User: The target is a DUF6869 domain-containing protein from Stenotrophomonas.

Target sequence: MEFLDRHALASAWVALQSATDGSALQSDSQWSAIQLNMMCIEDPEQAWGSVVEIFELSSDPWVLENLGAGPVETLLGLHGQFALNAIESYMSEKKAFLVVLTHVWRDALSPEVAQGLTSLTKRR

Starting minibinder: MKKITVTVIYRGHTTVYELTVTDEGVEVKELSTDAPEEHRLELEVLAVSEKGYLVVMINSKEGRVRTKLVPISEDSVKIKKH

Here is the predicted structure of the unmutated complex.
Amino acid sequence: MEFLDRHALASAWVALQSATDGSALQSDSQWSAIQLNMMCIEDPEQAWGSVVEIFELSSDPWVLENLGAGPVETLLGLHGQFALNAIESYMSEKKAFLVVLTHVWRDALSPEVAQGLTSLTKRR
Amino acid sequence: MKKITVTVIYRGHTTVYELTVTDEGVEVKELSTDAPEEHRLELEVLAVSEKGYLVVMINSKEGRVRTKLVPISEDSVKIKKH
């Protein structure tokens, strides 16, 4: 599945992270979580592009925590080497992304990917 | 019929769910929690992927939301929600 509007996806995803349970905002934005999770499975390049858009759209600590513990961790778990390469490339110019990586639960990752992530975070 | 145990760690508290996947859908049952009422969680299944994943949404009373994938092939999954 190809997503046609990355900005709309990223904006809805950001809004969802603070939506009250049972609210209209939650109902109107939860499609973004479904879409981004499906993209993590089937289209990791588009999922990564959406992660970058979210990071550049919001500085809210909760959003960044969920970015790390959500789609970034998912990409590292499903597409570990792809995700490590993408993170390394992005961080070479956007060191601030490190804060997102602090929220990745390394116990959710293979030993090889967890080691790769540790190496990336120590090199900054 | 498949049963998956999902353990969610949130603010140092542990909540355990049992997800029962059947032809008719997914049932969610809270098996245990040590979370105080103000940090109580709810788990909802939003979707089922054709690739064998559940998209789950975990809410807290503070309005903090997290979504994760749960592989149907696993018997037990742990999720950390800060």
């Amino acid at each position: 599945m190809e997503f046609l509007d990355r900005h709309a996806l990223a904006s809805a995803w950001v809004a969802l992270q603070s939506a009250t349970d049972g609210s209209a905002l939650q109902s109107d934005s939860q499609w973004s979580a479904i879409q981004l999770n499906m993209m993590c499975i089937e289209d990791p390049e588009q999922a990564w592009g959406s992660v970058v858009e979210i990071f550049e759209l919001s500085s809210d600590p909760w959003v960044l925590e969920n970015l790390g513990a959500g789609p970034v961790e998912t990409l590292l778990g499903l597409h570990g080497q792809f995700a490590l390469n993408a993170i390394e490339s992005y961080m070479s110019e956007k060191k601030a992304f490190l804060v997102v990586l602090t929220h990745v639960w390394r116990d959710a990752l293979s030993p090889e990917v967890a080691q790769g992530l540790t190496s990336l975070t120590k090199r900054r | 019929m498949k049963k998956i145990t999902v353990t969610v760690i949130y603010r140092g508290h542990t909540t355990v769910y049992e997800l029962t996947v059947t032809d008719e859908g997914v049932e969610v049952k809270e098996l245990s929690t040590d979370a105080p009422e103000e940090h109580r969680l709810e788990l909802e299944v939003l979707a089922v992927s054709e690739k064998g994943y559940l998209v789950v949404m975990i809410n807290s009373k503070e309005g903090r939301v997290r979504t994760k994938l749960v592989p149907i092939s696993e018997d037990s999954v742990k999720i950390k929600k800060h």

Expert: The structures and binding effects here are a prediction model's presumably reasonable guesses, not measurements.

User: With this minibinder as the template, what do K68Q and H82Y do?

Expert: Lys68, on binder strand 6, forms a salt bridge with target Glu73 and a hydrogen bond to the Ala69 backbone. The binder's terminal His82 rests on target Glu65. The pair is predicted to leave stability about unchanged, so the template stays. Both new residues only graze the target, suggesting that the old contacts add little net stability.

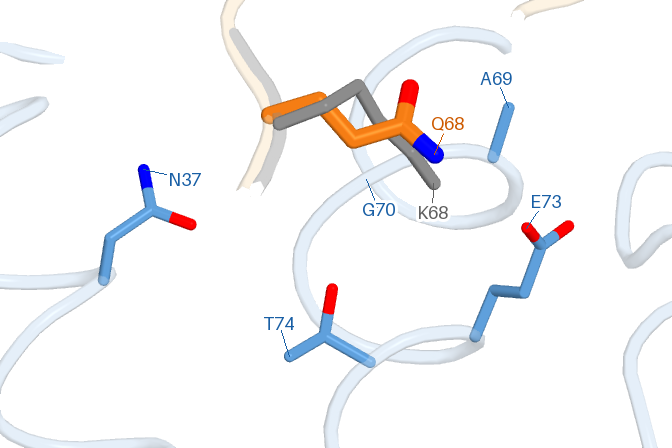
K68Q near target Asn37, Ala69 and Glu73, with the old side chain gray, the new one orange and target residues blue. Each close-up shows one of several predicted models, with close polar atoms joined by dashes; the text counts only contacts that most of the models share.

User: What about Y53V with L69Q?

Expert: Tyr53, on strand 5, lies against target Ile41 and Leu78, while Leu69, on strand 6, meets target Asn37, Ile41 and Thr74. This variant is expected to be a much weaker binder and is dropped. It has no reliable modelled placement, so its contacts are unknown. Shrinking one side chain and making the other polar probably uncovers the hydrophobic patch they share.

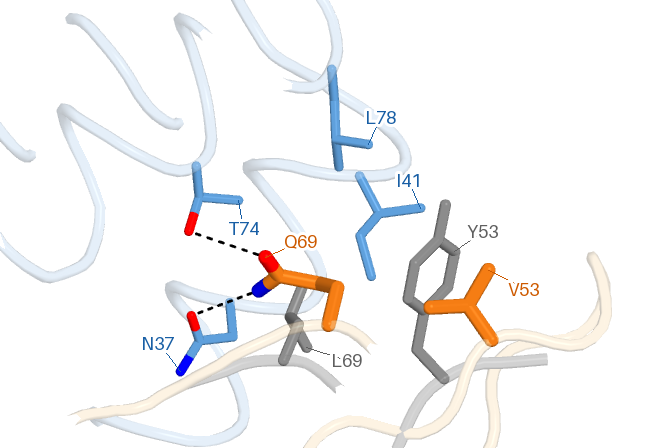
L69Q and Y53V with target Asn37, Ile41, Thr74 and Leu78.

User: How do V55H and R64W fare?

Expert: Val55, on strand 5, touches target Asn37, and the binder's loop residue Arg64 leans on target Trp62. These mutations are predicted to destabilize the complex greatly and are not kept. Trp64 still meets target Trp62, and His55 reaches target Ile34 and hydrogen-bonds to Asn37. However, binder Thr67 loses its own bond to that asparagine, so the histidine ring may disturb a close fit.

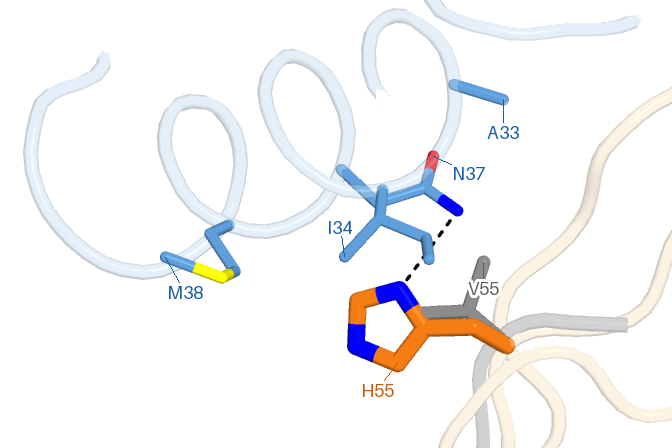
V55H among target Ala33, Ile34, Asn37 and Met38.

User: And V55F with K80E?

Expert: Val55 sits against target Asn37, and Lys80, on strand 7, against target Trp105. A far weaker binder is expected, so the template stands. No trustworthy pose emerges. Phenylalanine may be too bulky against the target helix, though the charge reversal could also contribute.

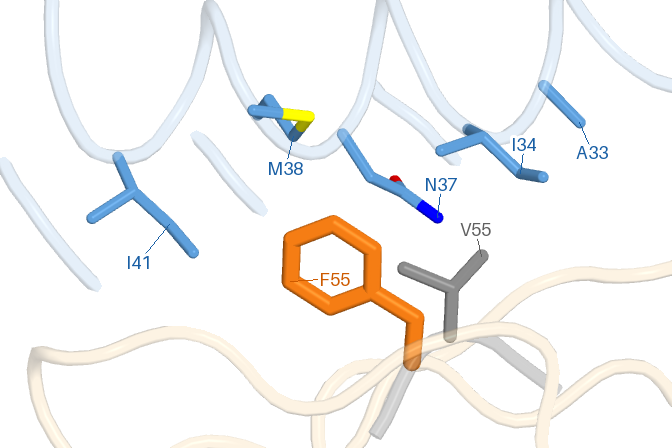
V55F beside target Ile34, Asn37 and Met38.

User: What does R64P do alone?

Expert: It removes the loop arginine lying on target Trp62. Predicted stability hardly moves, and the template keeps arginine. Pro64 settles against target Leu16 and Gln17, while binder Val65 loses its backbone hydrogen bond to target Asn66 and binder Arg66 its salt bridge to target Glu65. Gains and losses may cancel.

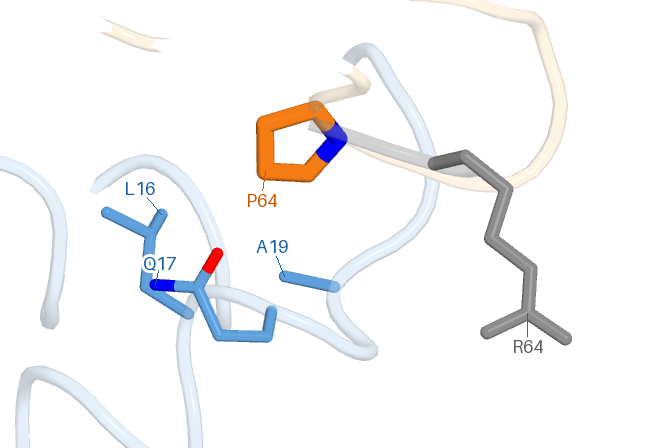
R64P near target Leu16, Gln17 and Ala19, with the old binder overlaid on the new pose.

User: What happens with E42N and K81L?

Expert: Binder Glu42, on strand 4, sits near the similarly negative target Asp21, and Lys81, on strand 7, brushes target Trp62. This step is predicted to stabilize the complex and becomes the template. Asn42 only skims target Asp21, and Leu81 has no lasting contact. Reduced charge repulsion might contribute here, but neither mutation can be credited separately.

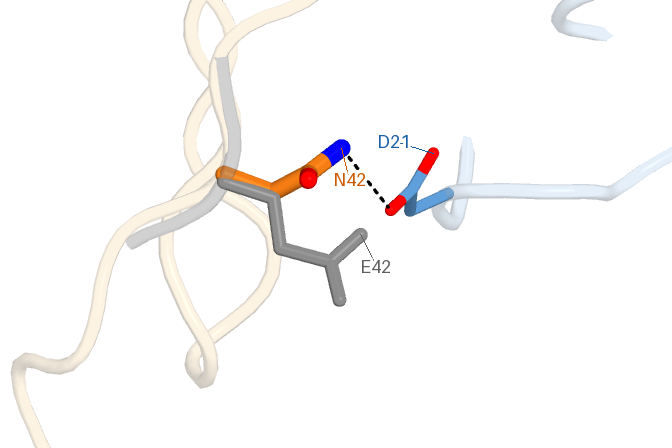
E42N beside target Asp21.

User: How about A47L and R64K?

Expert: Ala47, on strand 4, contacts target Ile34, and Arg64 contacts target Trp62. The result is expected to be a weaker binder and is set aside. Leu47 meets target Met38 instead, while Lys64 keeps the tryptophan contact and forms a salt bridge with target Glu65. Leucine may fit poorly where alanine sat, although the two effects are not separated.

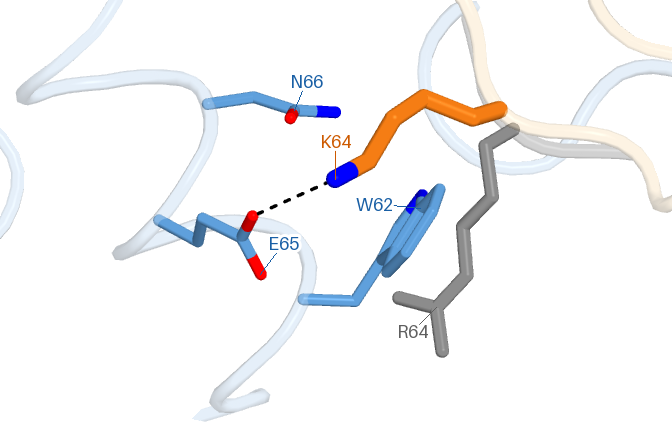
R64K with target Trp62, Glu65 and Asn66.

User: What does R66L change?

Expert: Binder Arg66, on strand 6, has three target partners: a salt bridge to Glu65, a hydrogen bond to Asn66 and packing against Ala69. The mutation is predicted to stabilize the complex and joins the template. Leu66 gives up the polar bonds and nestles against target Asn66 and Ala69. Compact nonpolar packing plausibly suits this spot, since arginine's bonds must repay the cost of shedding water and immobilizing a long side chain.

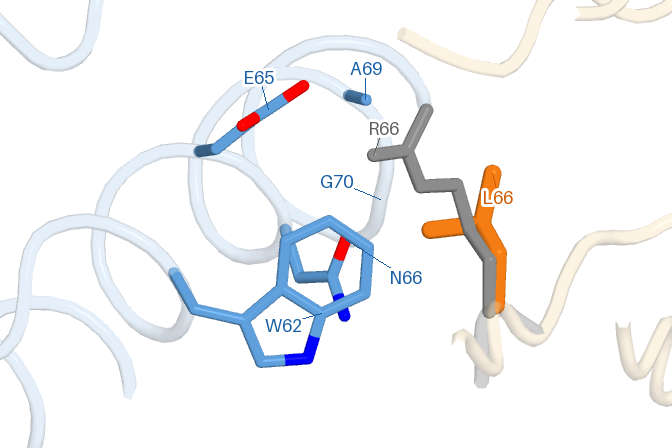
R66L against target Glu65, Asn66, Ala69 and Gly70.

User: And L66R together with L69F?

Expert: Binder Leu66 covers target Asn66 and Ala69, and binder Leu69 covers target Asn37, Ile41 and Thr74. This is expected to be a much weaker binder, so both leucines stay. Arg66 now rests on target Trp62 without its earlier bonds, and Phe69 trades target Asn37 for Leu78. Undoing the previous step probably costs something, and the ring may add a poor fit.

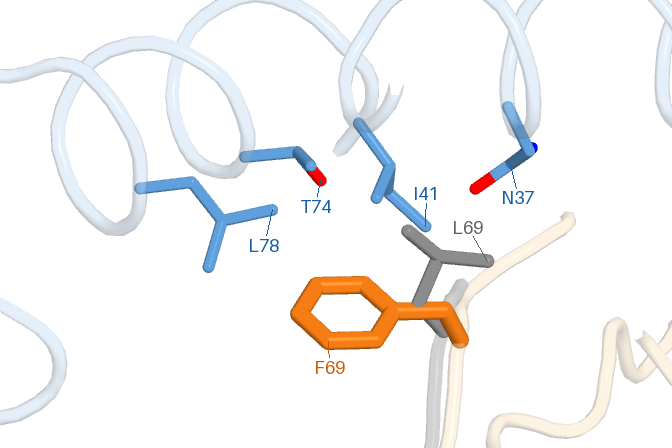
L69F among target Asn37, Ile41, Thr74 and Leu78.

User: What comes of Y53W and L66Q?

Expert: Tyr53 lies on target Ile41 and Leu78, and Leu66 on target Asn66 and Ala69. Together the mutations are predicted to destabilize the complex severely, and neither is retained. Trp53 keeps the same partners, while Gln66 hydrogen-bonds to target Asn66 but leaves Ala69. Lost nonpolar packing, tryptophan's bulk or both could be responsible.

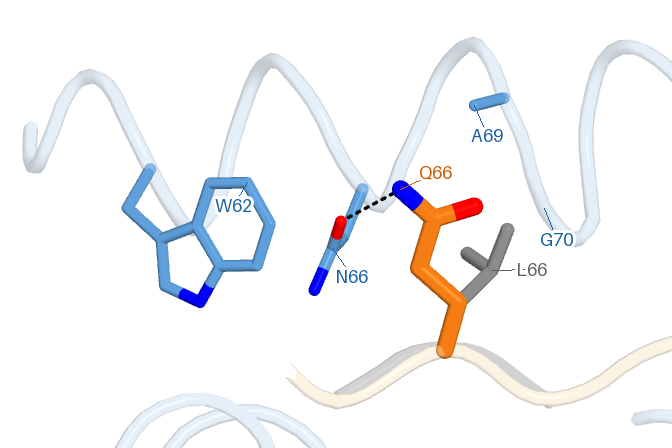
L66Q near target Trp62, Asn66 and Ala69.

User: What about L69Y with K78I?

Expert: Leu69 touches target Asn37, Ile41 and Thr74, and Lys78, on strand 7, touches target Trp105. The expected result is a far weaker binder, leaving the template as it is. Ile78 holds its contact, but Tyr69 leaves target Asn37 and Ile41 to lie on Thr74 and Leu78. Binder Ala47 and Met57 also lose contacts, suggesting that the ring shifts how the sheet sits.

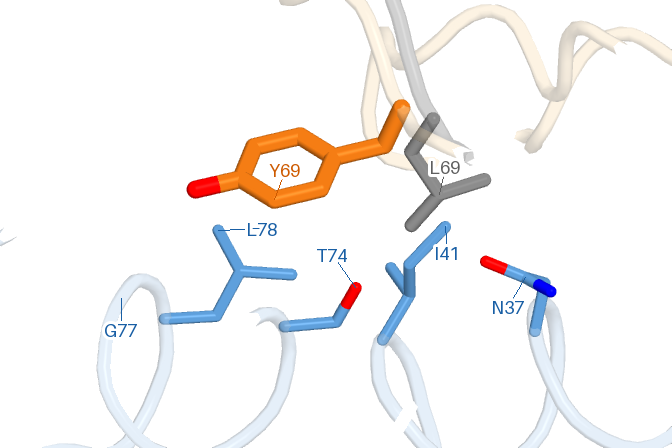
L69Y with target Asn37, Ile41, Thr74 and Leu78.

User: How do K51R and N59H compare with the template?

Expert: Lys51, in a binder loop, rests on target Ile41 and Glu42. Asn59, on strand 5, touches target Asp21 and hydrogen-bonds to Gln26. Predicted binding is about equal, so neither mutation is adopted. Both replacements preserve these contacts, which may explain the tie, and a new bond from His59 to the target's Ala19 backbone brings no evident benefit.

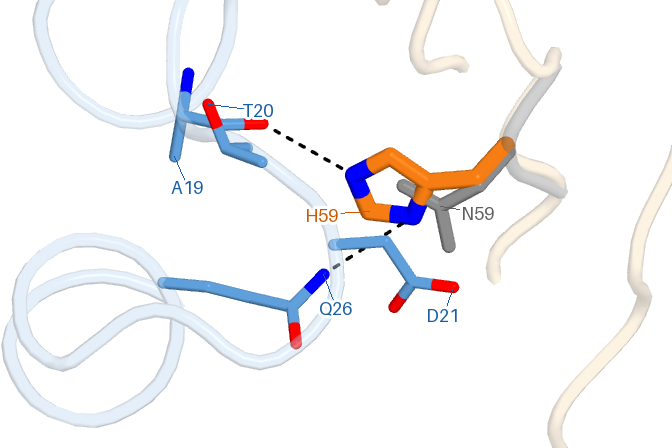
N59H beside target Ala19, Asp21 and Gln26.

User: And R64V with L81K?

Expert: In the current template, Arg64 lies on target Trp62 and pairs with Glu65, while binder Leu81 has no steady partner. The variant is expected to be a stronger binder and becomes the template. Val64 tucks against target Leu16 and Gln17, and its backbone hydrogen-bonds to target Gln17, Trp62 and Asn66. The restored Lys81 meets target Trp62 and Glu65 and bonds to Asn66. A better seated loop and the lysine's contacts may both help.

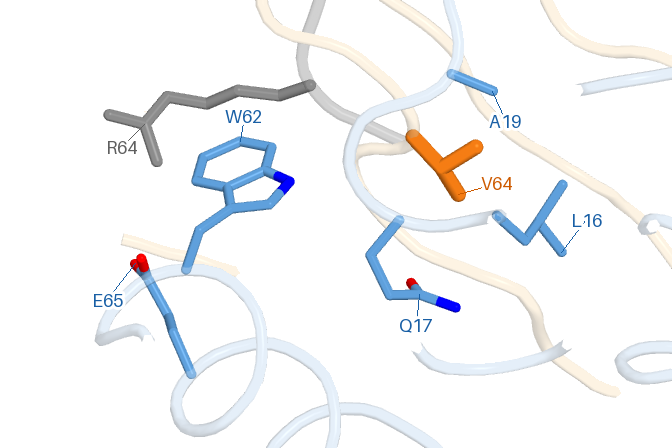
R64V among target Leu16, Gln17, Trp62 and Glu65.

User: What do K51E and L66F do?

Expert: Lys51 contacts target Ile41 and Glu42, and Leu66 now contacts just target Ala69. The complex is predicted to be about as stable as before, and the template holds. Glu51 keeps both partners despite approaching a like charge, and Phe66 only grazes the alanine. The contacts do not explain why this is tolerated.

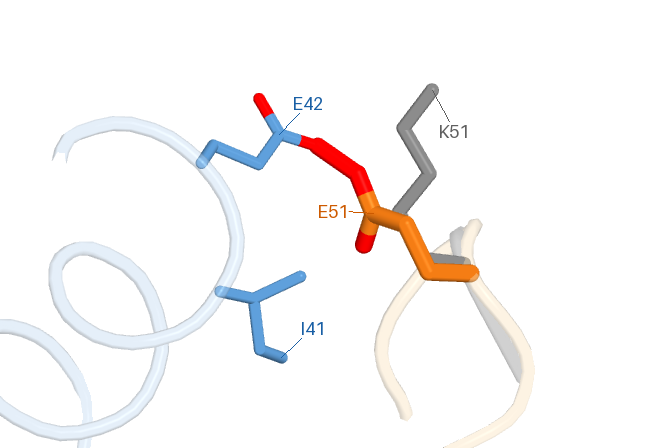
K51E next to target Ile41 and Glu42.

User: How about V55M and M57H?

Expert: Both are on strand 5, where Val55 meets target Asn37 and Met57 meets target Gln26. This step is predicted to destabilize the complex and is discarded. Met55 spreads across target Ile34, Asn37 and Met38, and His57 turns to target Leu16. Binder Ala47 and Ser49 lose their contacts with the same helix that Met55 covers, so the longer side chain may displace its neighbors.

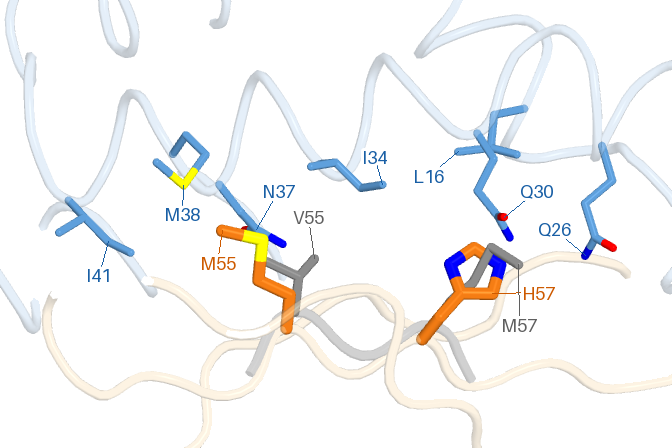
V55M and M57H with target Leu16, Gln26, Ile34, Asn37 and Met38.

User: What follows from N42E and K51A?

Expert: Binder Asn42 now hydrogen-bonds to target Asp21, and Lys51 lies across target Ile41 and Glu42. Neither a stronger nor a weaker binder is expected, so the template remains. The restored glutamate again faces target Asp21, and Ala51 scarcely reaches target Ile41. Both positions seem permissive, which cautions against attributing the earlier E42N and K81L gain to charge relief alone.

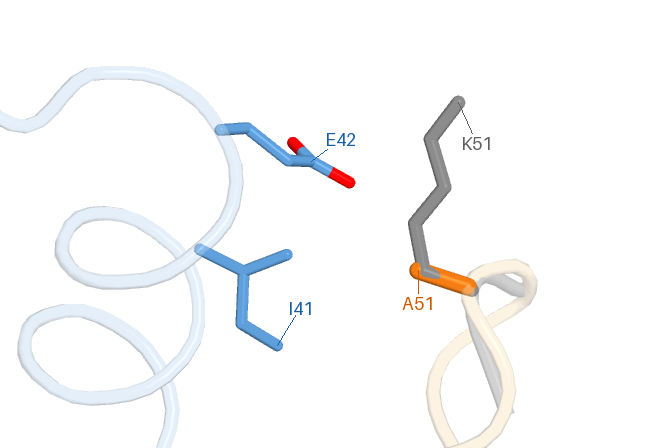
K51A near target Ile41 and Glu42.

User: And N59G with K80L?

Expert: Asn59 touches target Asp21 and bonds to Gln26, while binder Lys80 rests on target Trp105. Little change in stability is predicted, and the pair is not carried forward. Leu80 keeps the tryptophan contact. Gly59 largely loses its partners, but binder Ser60 gains a backbone hydrogen bond with target Asp21, which may compensate.

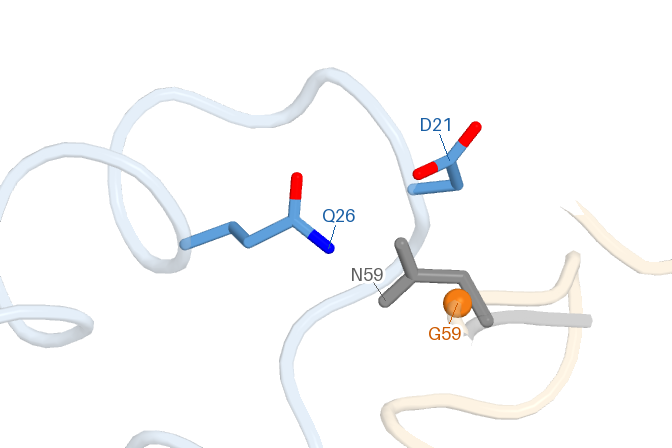
N59G beside target Asp21 and Gln26.

User: What does N42G do on its own?

Expert: It removes the side chain that hydrogen-bonds to target Asp21. The variant is expected to bind about equally well, and the template is unchanged. Gly42 makes no persistent contact, so that bond is probably worth little, perhaps because water can replace it.

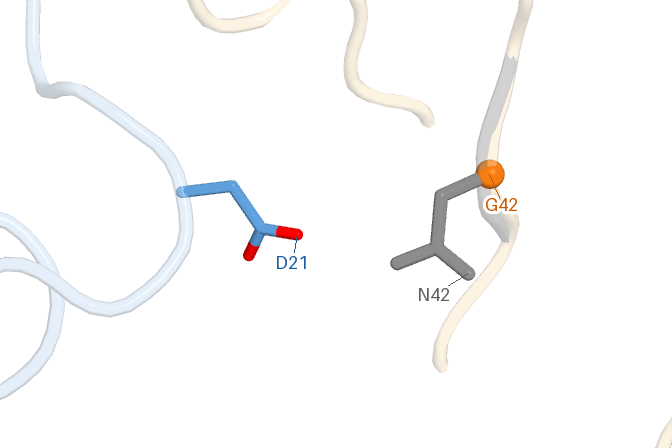
N42G near target Asp21.

User: What about E44Y?

Expert: Glu44, on strand 4, places its negative charge near target Asp21. The mutation is predicted neither to stabilize nor to destabilize the complex appreciably, so glutamate stays. Tyr44 lies against the aspartate and hydrogen-bonds to it, and binder Asn59 bonds to it too. These contacts look favorable, so the tie suggests that this target loop contributes little.

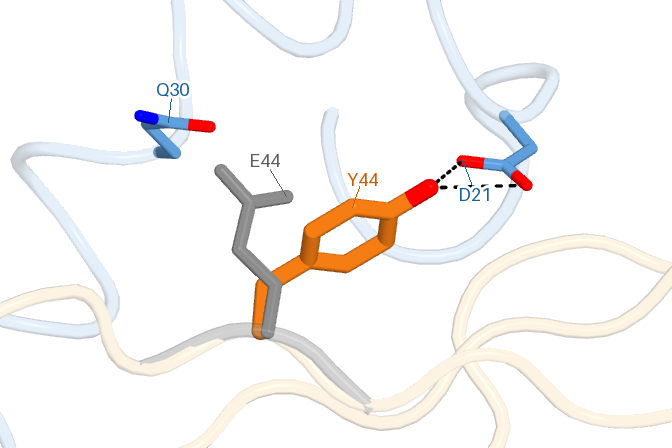
E44Y with target Asp21 and Gln30.

User: Which design ranks best overall, and what does this target want?

Expert: The best carries E42N, R64V and R66L, with position 81 back to lysine. It is expected to be a much stronger binder than the start, and its interface is modelled with confidence.

Final sequence: MKKITVTVIYRGHTTVYELTVTDEGVEVKELSTDAPEEHRLNLEVLAVSEKGYLVVMINSKEGVVLTKLVPISEDSVKIKKH

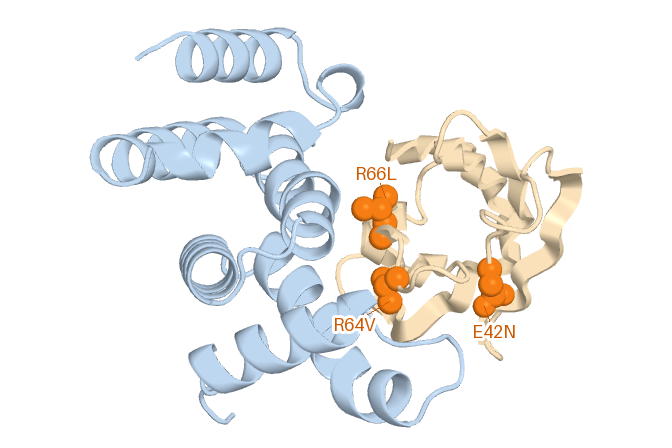
The whole final complex, with the target pale blue, the binder pale orange and side chains that differ from the start as orange spheres.

The predictions favor a binder sheet with closely fitted, mostly nonpolar side chains against the target's helices. Binder Tyr53, Val55 and Leu69 appear to carry the interface around target Asn37, Ile41, Thr74 and Leu78. Every step altering one of them is predicted to weaken binding, although each includes a second mutation. The favored choices are tyrosine at 53, a small residue like valine at 55 and leucine at 69, avoiding extra bulk at 55 and aromatic or polar replacements at 69. Alanine also looks safer than leucine at 47.

At binder position 66, the predictions prefer leucine against target Ala69, the only gain isolated by a single mutation. They also favor Val64 against target Leu16 and Gln17, with its backbone hydrogen-bonded, in combination with binder Lys81. Binder positions 42, 44, 51, 59, 68 and 82 appear tolerant, and extra hydrogen bonds around target Asp21 earn little. Overall, the predictions favor side chains of the right size and shape over added bulk or added polar bonds.